# Designing a minibinder for a MogA/MoaB family protein

Our target is a MogA/MoaB family molybdenum cofactor biosynthesis protein from Thermoproteota.

Target sequence: MRVGLVVTSDSVKKGLKRDEVTPLVEEVLARRGYRLVYRGVAGNDAAEVQLHVLRAIVEARADLVLVTGGTGPRPRDVSVDAVAALASRELPGIGEEFRRRSLRETRYALLSRASCFIVHGSLVAVSPGSPSAVKTMLEVLLEVAGHAVHELRRG

Starting binder: RERRFTKKTIKILIPILSKFAKKLEENGDDDDDGDDDEEELKNGKTLLKKVVRKYKEDQKRSS

Backbone model:
């Protein structure tokens, strides 16, 4: 399975903050024998997010893309809307299970718009940007992604 | 075999590229932000060229 990562953070993009998300994602994937085929950093801008997602799917042929950051309620939290605009369908159960697990750690999971979408035969999940949220979303995704990708490829 | 995705991708990319080009016009003298926007526009143009080429190849195979 080919996995892409889009880190959404103005601070990381400007070089003002270290990207703690990429090494975590690489570590989790390595335990499953996977590796990243695409990594991009976007600011909190819908077009930037959309461009990186499309490059991951078209250029890197990712089966699963994880977009991190931009899932909160603020106007600058654009990642869910950016991916939804590209999508043909939503898999809302992914976001529901993410929130169910995250509520064990924080009530603020209620404010998360995290979810998963289908963008031209690929899964694109959108997760909050904290390391713990990224880990939780990956755990949810990797339980079902192999089956889901197989179903998407059946035509 | 490229699906109808290449056609849909072209339609989606055009407004994305227009948005990056507009940002470059607004940031013309700002070297730091202008460099990032210019790179994103270049990456977007590269992607568009690839998708257009694939679309033309699929049409040629269909005829």
């Amino acid at each position: 399975m080919r996995v892409g990562l889009v880190v959404t953070s103005d601070s990381v993009k400007k070089g003002l903050k270290r990207d703690e998300v990429t090494p975590l994602v690489e570590e989790v994937l390595a335990r499953r024998g996977y590796r990243l085929v695409y990594r991009g950093v976007a600011g909190n801008d819908a077009a930037e997010v959309q461009l990186h997602v499309l490059r991951a799917i078209v250029e890197a042929r990712a089966d699963l893309v994880l977009v991190t950051g931009g899932t909160g309620p603020r106007p600058r939290d654009v990642s869910v809307d950016a991916v939804a605009a590209l999508a043909s369908r939503e898999l809302p159960g992914i976001g529901e299970e993410f929130r169910r697990r995250s509520l064990r750690e924080t009530r603020y999971a209620l404010l998360s718009r995290a979810s998963c979408f289908i963008v031209h035969g690929s899964l694109v999940a959108v997760s909050p940007g904290s390391p713990s949220a990224v880990k939780t979303m990956l755990e949810v995704l990797l339980e079902v992604a192999g089956h889901a990708v197989h179903e998407l490829r059946r035509g | 075999r490229e699906r109808r995705f290449t056609k849909k991708t072209i339609k989606i990319l055009i407004p994305i590229l227009s948005k990056f080009a507009k940002k470059l016009e607004e940031n013309g003298d700002d070297d730091d932000d202008g460099d990032d926007d210019e790179e994103e526009l270049k990456n977007g143009k590269t992607l568009l060229k690839k998708v257009v080429r694939k679309y033309k190849e699929d049409q040629k195979r269909s005829s």

None of these binders has been made or tested; every structure and outcome is a prediction.

## Round 1

We begin with F to I at position 5 and K to E at position 50. The variant is predicted to bind about as well as the starting design, which we keep. Binder position 5 trades target I57 and H120 for V58. Binder E50 also rests against V58, but near the target's negative E59, so gains and costs may cancel.

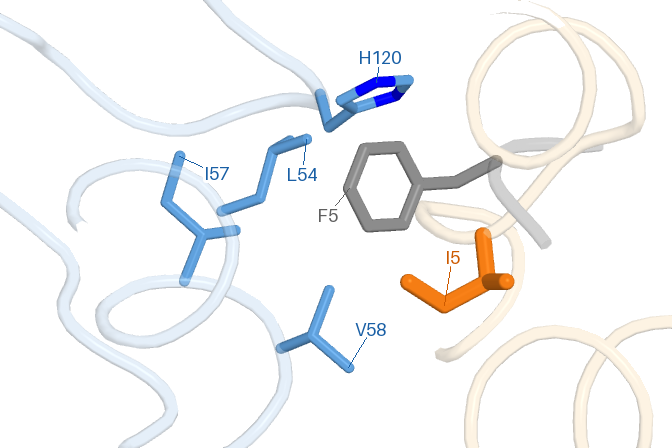
F to I at position 5, with the old side chain gray, the new one orange, and target I57, V58 and H120 blue. Throughout, dashed lines are the polar contacts of just the one model drawn; the text counts only contacts that most of the models share.

## Round 2

Following L to M at position 13, the modelled complex is less stable. In the binder's first helix, L13 sits against target L54; with methionine, the binder cannot be placed reliably. Branched leucine may fit better than a flexible chain, and it stays.

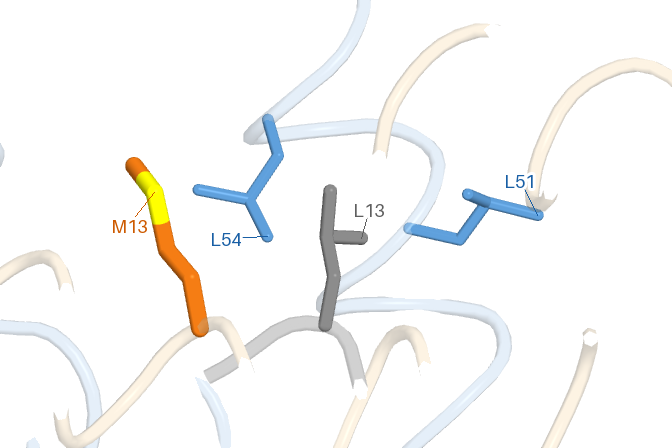
L to M at position 13, beside target L51 and L54.

## Round 3

Next comes D to S at position 36: no predicted gain or loss. This second-helix residue goes from touching target K13 to hydrogen bonding with it. Either polar side chain seems acceptable, and we keep aspartate.

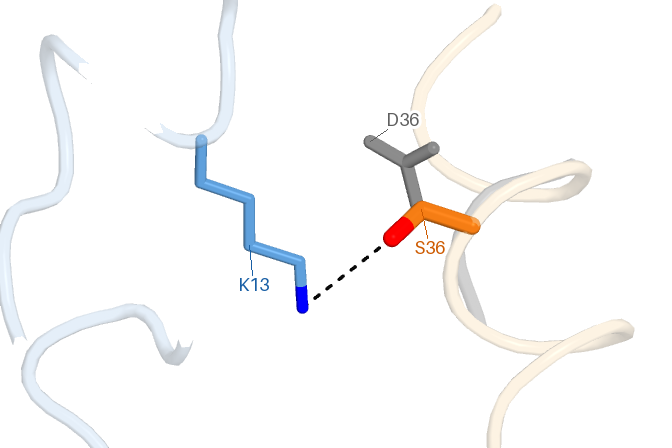
D to S at position 36, beside target K13.

## Round 4

There is reason to expect that E to L at position 40 makes binding stronger. Binder E40 forms a salt bridge with target K13, but lies near the negative E48. Leucine instead nestles against target E48, L51 and H52, probably relieving repulsion while burying nonpolar surface. The binder shifts, bringing its R3 to target A62, D63 and S122. This becomes the best design so far.

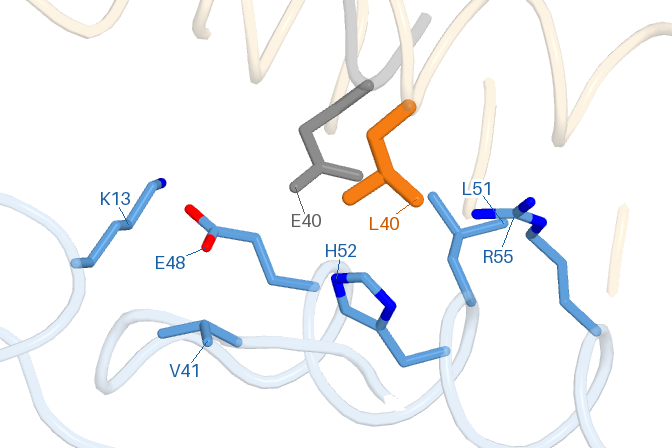
E to L at position 40, among target K13, E48, L51 and H52.

## Round 5

With R to Q at position 3, predicted binding roughly matches the best design so far, so arginine stays. Glutamine loses the salt bridge to target D63 and the hydrogen bond to the A62 backbone, but still bonds to S122 and now touches I57. That salt bridge appears replaceable.

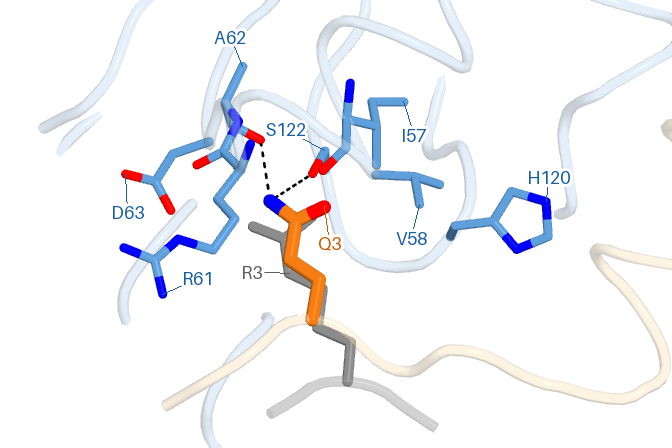
R to Q at position 3, near target I57, A62, D63 and S122.

## Round 6

Following R to P at position 3, L to Q at position 13 and L to A at position 47, the modelled complex is far less stable, with no dependable arrangement. We drop all three. Binder R3 gives up its polar group, L13 its nonpolar fit with target L54, and L47 the bulk covering target L54, R55, V58 and E59. Any of these could matter.

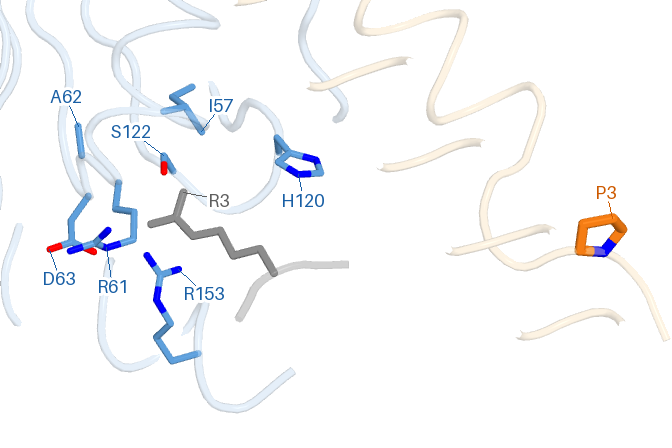
R to P at position 3, overlaid on the earlier pose near target D63 and S122.

## Round 7

Now take F to E at position 5 with G to A at position 44: a keeper, predicted to bind better. Binder E5 leaves target V58 but stays against H120. Binder A44 meets target L51, which glycine only grazes, and may also steady the helix. The binder shifts again: its R3 loses its bonds, while its T9, K19 and F20 reach target L54, D45 and A47, respectively. We cannot credit either mutation alone.

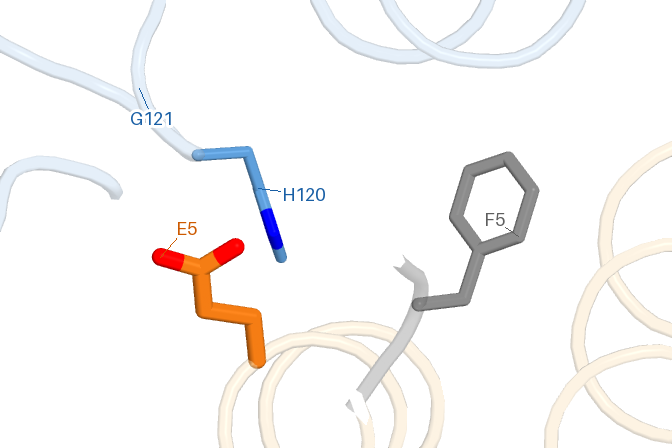
F to E at position 5, with the old binder overlaid on the new pose near target H120 and G121.

## Round 8

We can expect K to L at position 19 to weaken binding, so lysine stays. Its salt bridge with target D45 gives way to a glancing contact with A47. Binder K23 picks up D45, apparently without making up the loss.

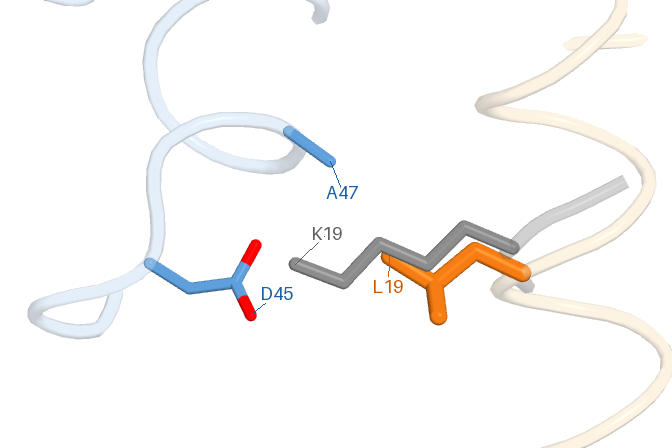
K to L at position 19, beside target D45 and A47.

## Round 9

The variant with K to E at position 23 and A to D at position 44 is predicted to be badly compromised, and we discard it. Its placement is uncertain, so we reason from the old contacts. Binder K23 pairs with target E48, which glutamate would repel, and binder A44 lies against target L51, a poor neighbour for a charge.

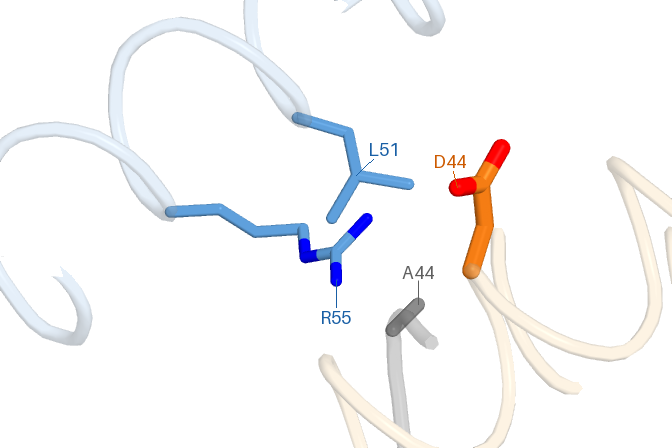
A to D at position 44, overlaid on the earlier pose near target L51 and R55.

## Round 10

Following E to R at position 5, K to E at position 23 and A to V at position 44, the computed complex is far less stable. No clear binding mode emerges, and we keep none. The charge facing target E48 is again reversed, valine may crowd target L51, and arginine may disturb the contact with target H120.

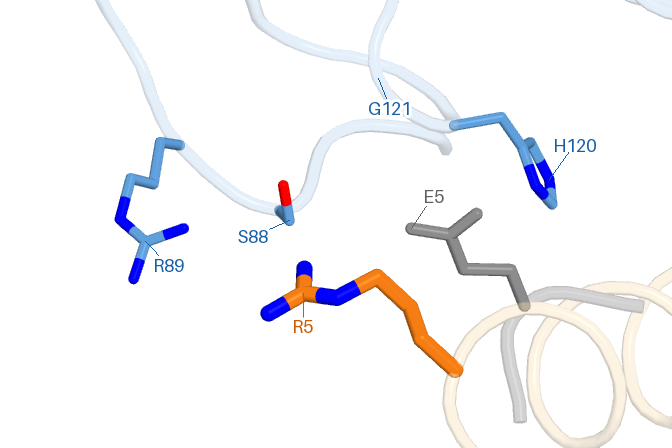
E to R at position 5, overlaid on the earlier pose near target R89 and H120.

## Round 11

Consider E to L at position 5 with I to T at position 16: one to drop, with far worse predicted binding and no trustworthy pose. Beforehand, binder E5 touches target H120 and binder I16 covers target A47. Smaller, polar threonine may cover it poorly, though either mutation could be responsible.

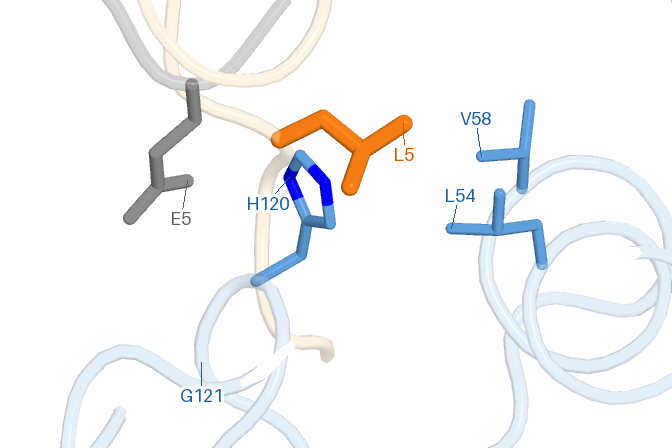
E to L at position 5, overlaid on the earlier pose near target V58 and H120.

## Round 12

We have reason to expect that I to E at position 16, K to R at position 23 and L to M at position 40 together make binding much weaker, so we leave them behind. The new contacts are unresolved. Glutamate would put a charge against target A47, while the other mutations alter both the salt bridge and the packing at target E48.

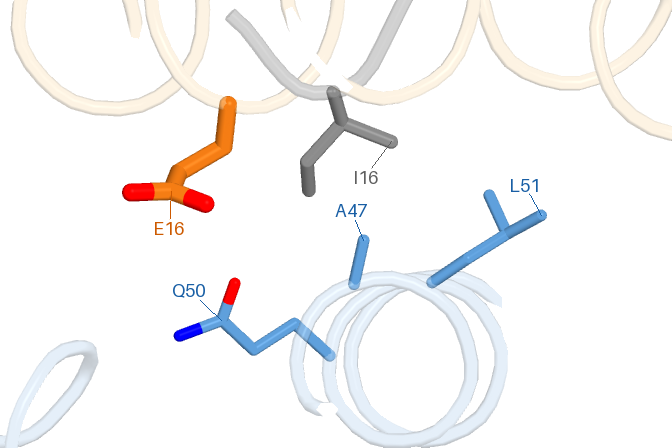
I to E at position 16, overlaid on the earlier pose near target A47, Q50 and L51.

## Round 13

On its own, I to R at position 16 gives a severely compromised binder in the prediction, with no settled placement. Here we can assign the loss to one position. The patch around target A47 probably suits compact, nonpolar isoleucine better than a long, charged chain. Isoleucine stays.

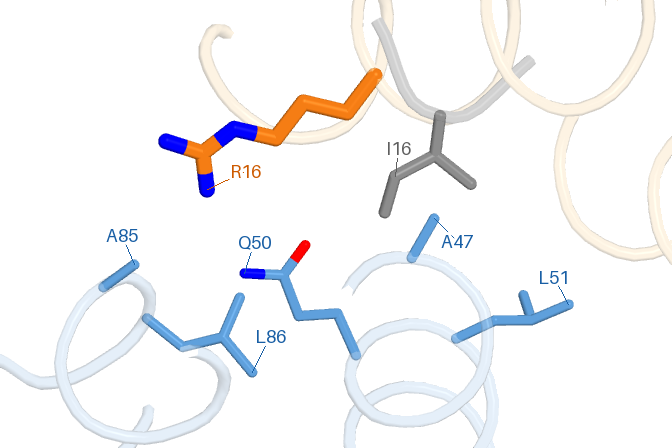
I to R at position 16, overlaid on the earlier pose near target A47, Q50 and L86.

## Round 14

Following P to A at position 15, the modelled complex is far more stable, giving us a new best design so far. Notice that neither residue makes lasting contact with the target. Binder L40 regains target L51, but that hardly explains so large a gain. Proline lacks the backbone hydrogen that helical bonding needs, so alanine plausibly steadies the first helix.

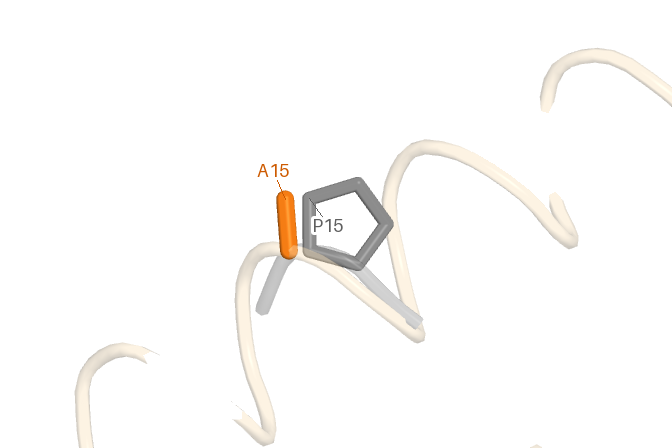
P to A at position 15, with no target residue close enough to draw.

## Round 15

Next are I to K at position 16, F to M at position 20 and K to E at position 50: discarded, with much poorer predicted binding and an uncertain pose. Lysine would bring charge to target A47, and methionine removes the ring lying on A47 and E48. Binder K50 only brushes target V58 and E59, but glutamate there could repel E59.

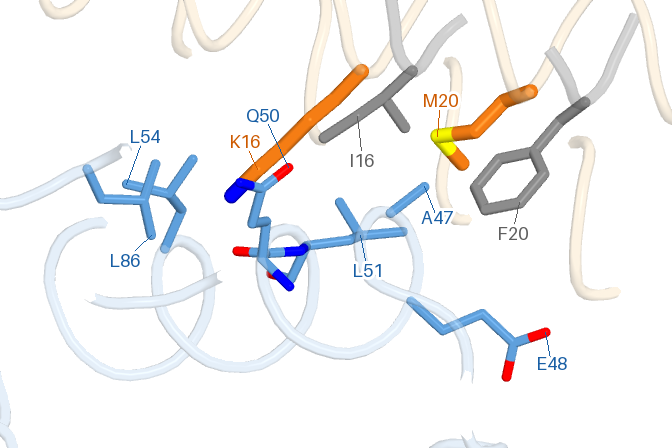
F to M at position 20 and I to K at position 16, overlaid on the earlier pose near target A47 and E48.

## Round 16

Together, K to V at position 8 and T to Q at position 9 are expected to weaken binding greatly. No reliable complex emerges, and we keep neither. Binder K8 leans on target L86 and hydrogen bonds to the backbone of A85 and A87, which a valine side chain cannot do. Binder T9 touches target L54 and bonds to H120, where glutamine may be too long.

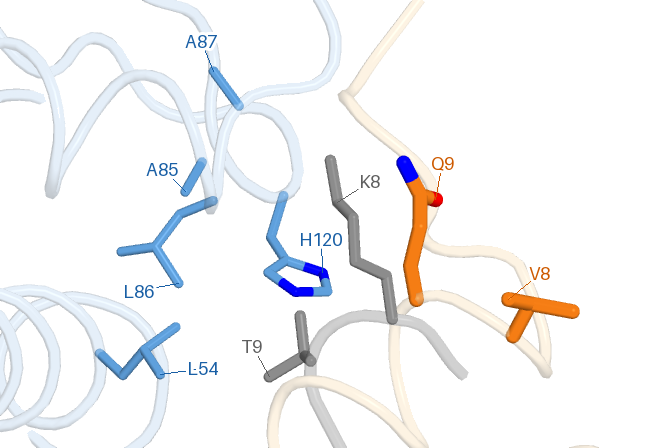
T to Q at position 9 and K to V at position 8, overlaid on the earlier pose near target A85, A87 and H120.

## Round 17

The variant with K to I at position 8, I to V at position 16 and F to K at position 20 is modelled as a far poorer binder, and we set it aside. Without a credible pose, we can only infer why: it forfeits lysine's bonds to the target backbone and reduces nonpolar cover over target A47 and E48.

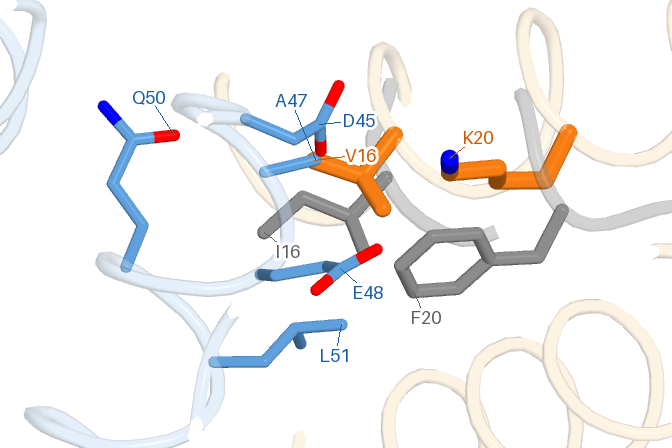
I to V at position 16 and F to K at position 20, near target A47, E48 and L51.

## Round 18

Now take K to L at position 7, D to T at position 37 and K to I at position 54: a keeper, with better predicted binding. None of the old residues holds a lasting target contact, and among the new ones only binder I54 skims target V58. The contacts do not explain this gain.

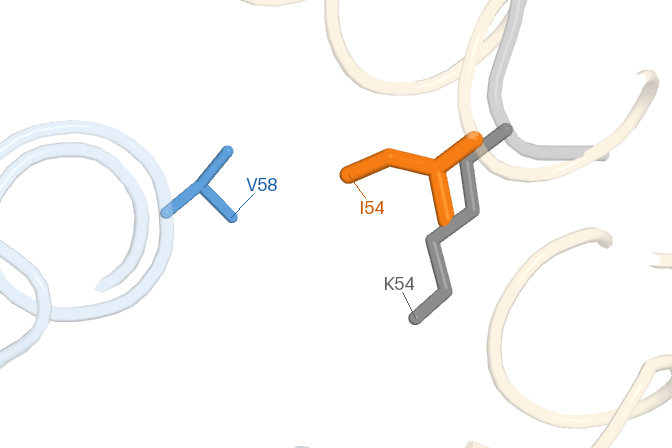
K to I at position 54, beside target V58.

## Round 19

Following E to A at position 25, G to V at position 34 and N to D at position 43, the predicted complex is about equally stable, so we adopt none. Binder positions 25 and 34 make no sustained target contact either way. Binder position 43 still lies against target R55 and adds a salt bridge to it, yet the combination brings no net benefit.

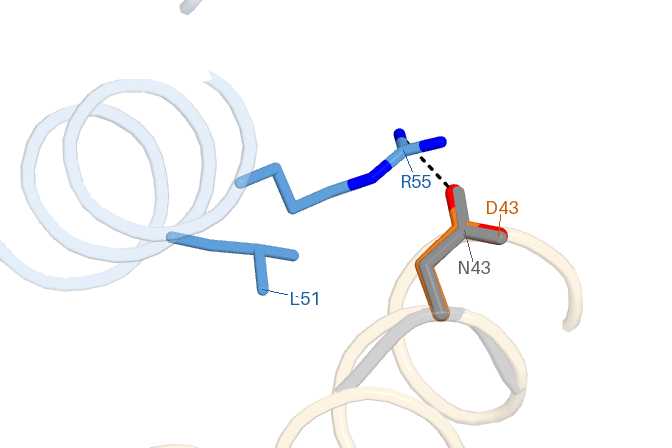
N to D at position 43, beside target L51 and R55.

## What this target wants

The best design overall comes from round 18 and is predicted to bind far better than the start. It carries the new residues E5, L7, A15, T37, L40, A44 and I54.

Final binder: RERRETLKTIKILIAILSKFAKKLEENGDDDDDGDDTEELLKNAKTLLKKVVRIYKEDQKRSS

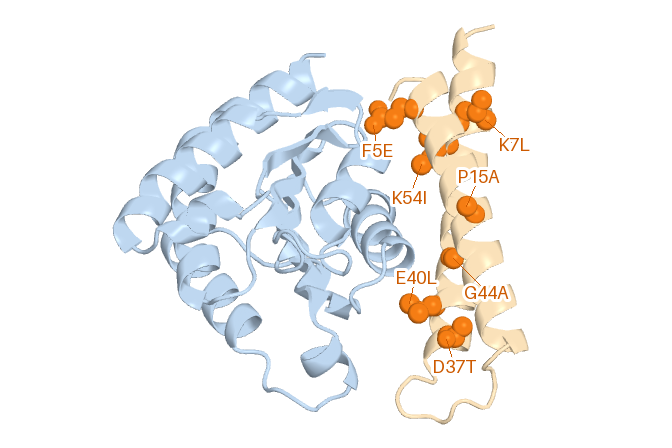
The final complex, with the target pale blue, the binder pale orange and side chains that differ from the start as orange spheres.

The predictions favor a nonpolar face against the target helix that runs through A47, L51, L54 and V58. The binder's first helix supplies L13, I16 and aromatic F20, with I12 on nearby target L86. Its second supplies L40, small A44, L47 and V51. Single mutations support the choices at positions 13, 16 and 40; the rest lean on combined mutations or contacts alone.

Around that face, they favor polar partners: binder K19 for target D45 and, less certainly, binder K8 for the target backbone at A85 and A87, with binder E5 and T9 for target H120.

They argue against a long charged residue at binder position 16, methionine at 13, and acidic side chains facing target E48. And they favor looking beyond the contacts, since replacing the helical proline at binder position 15 brings a large predicted gain.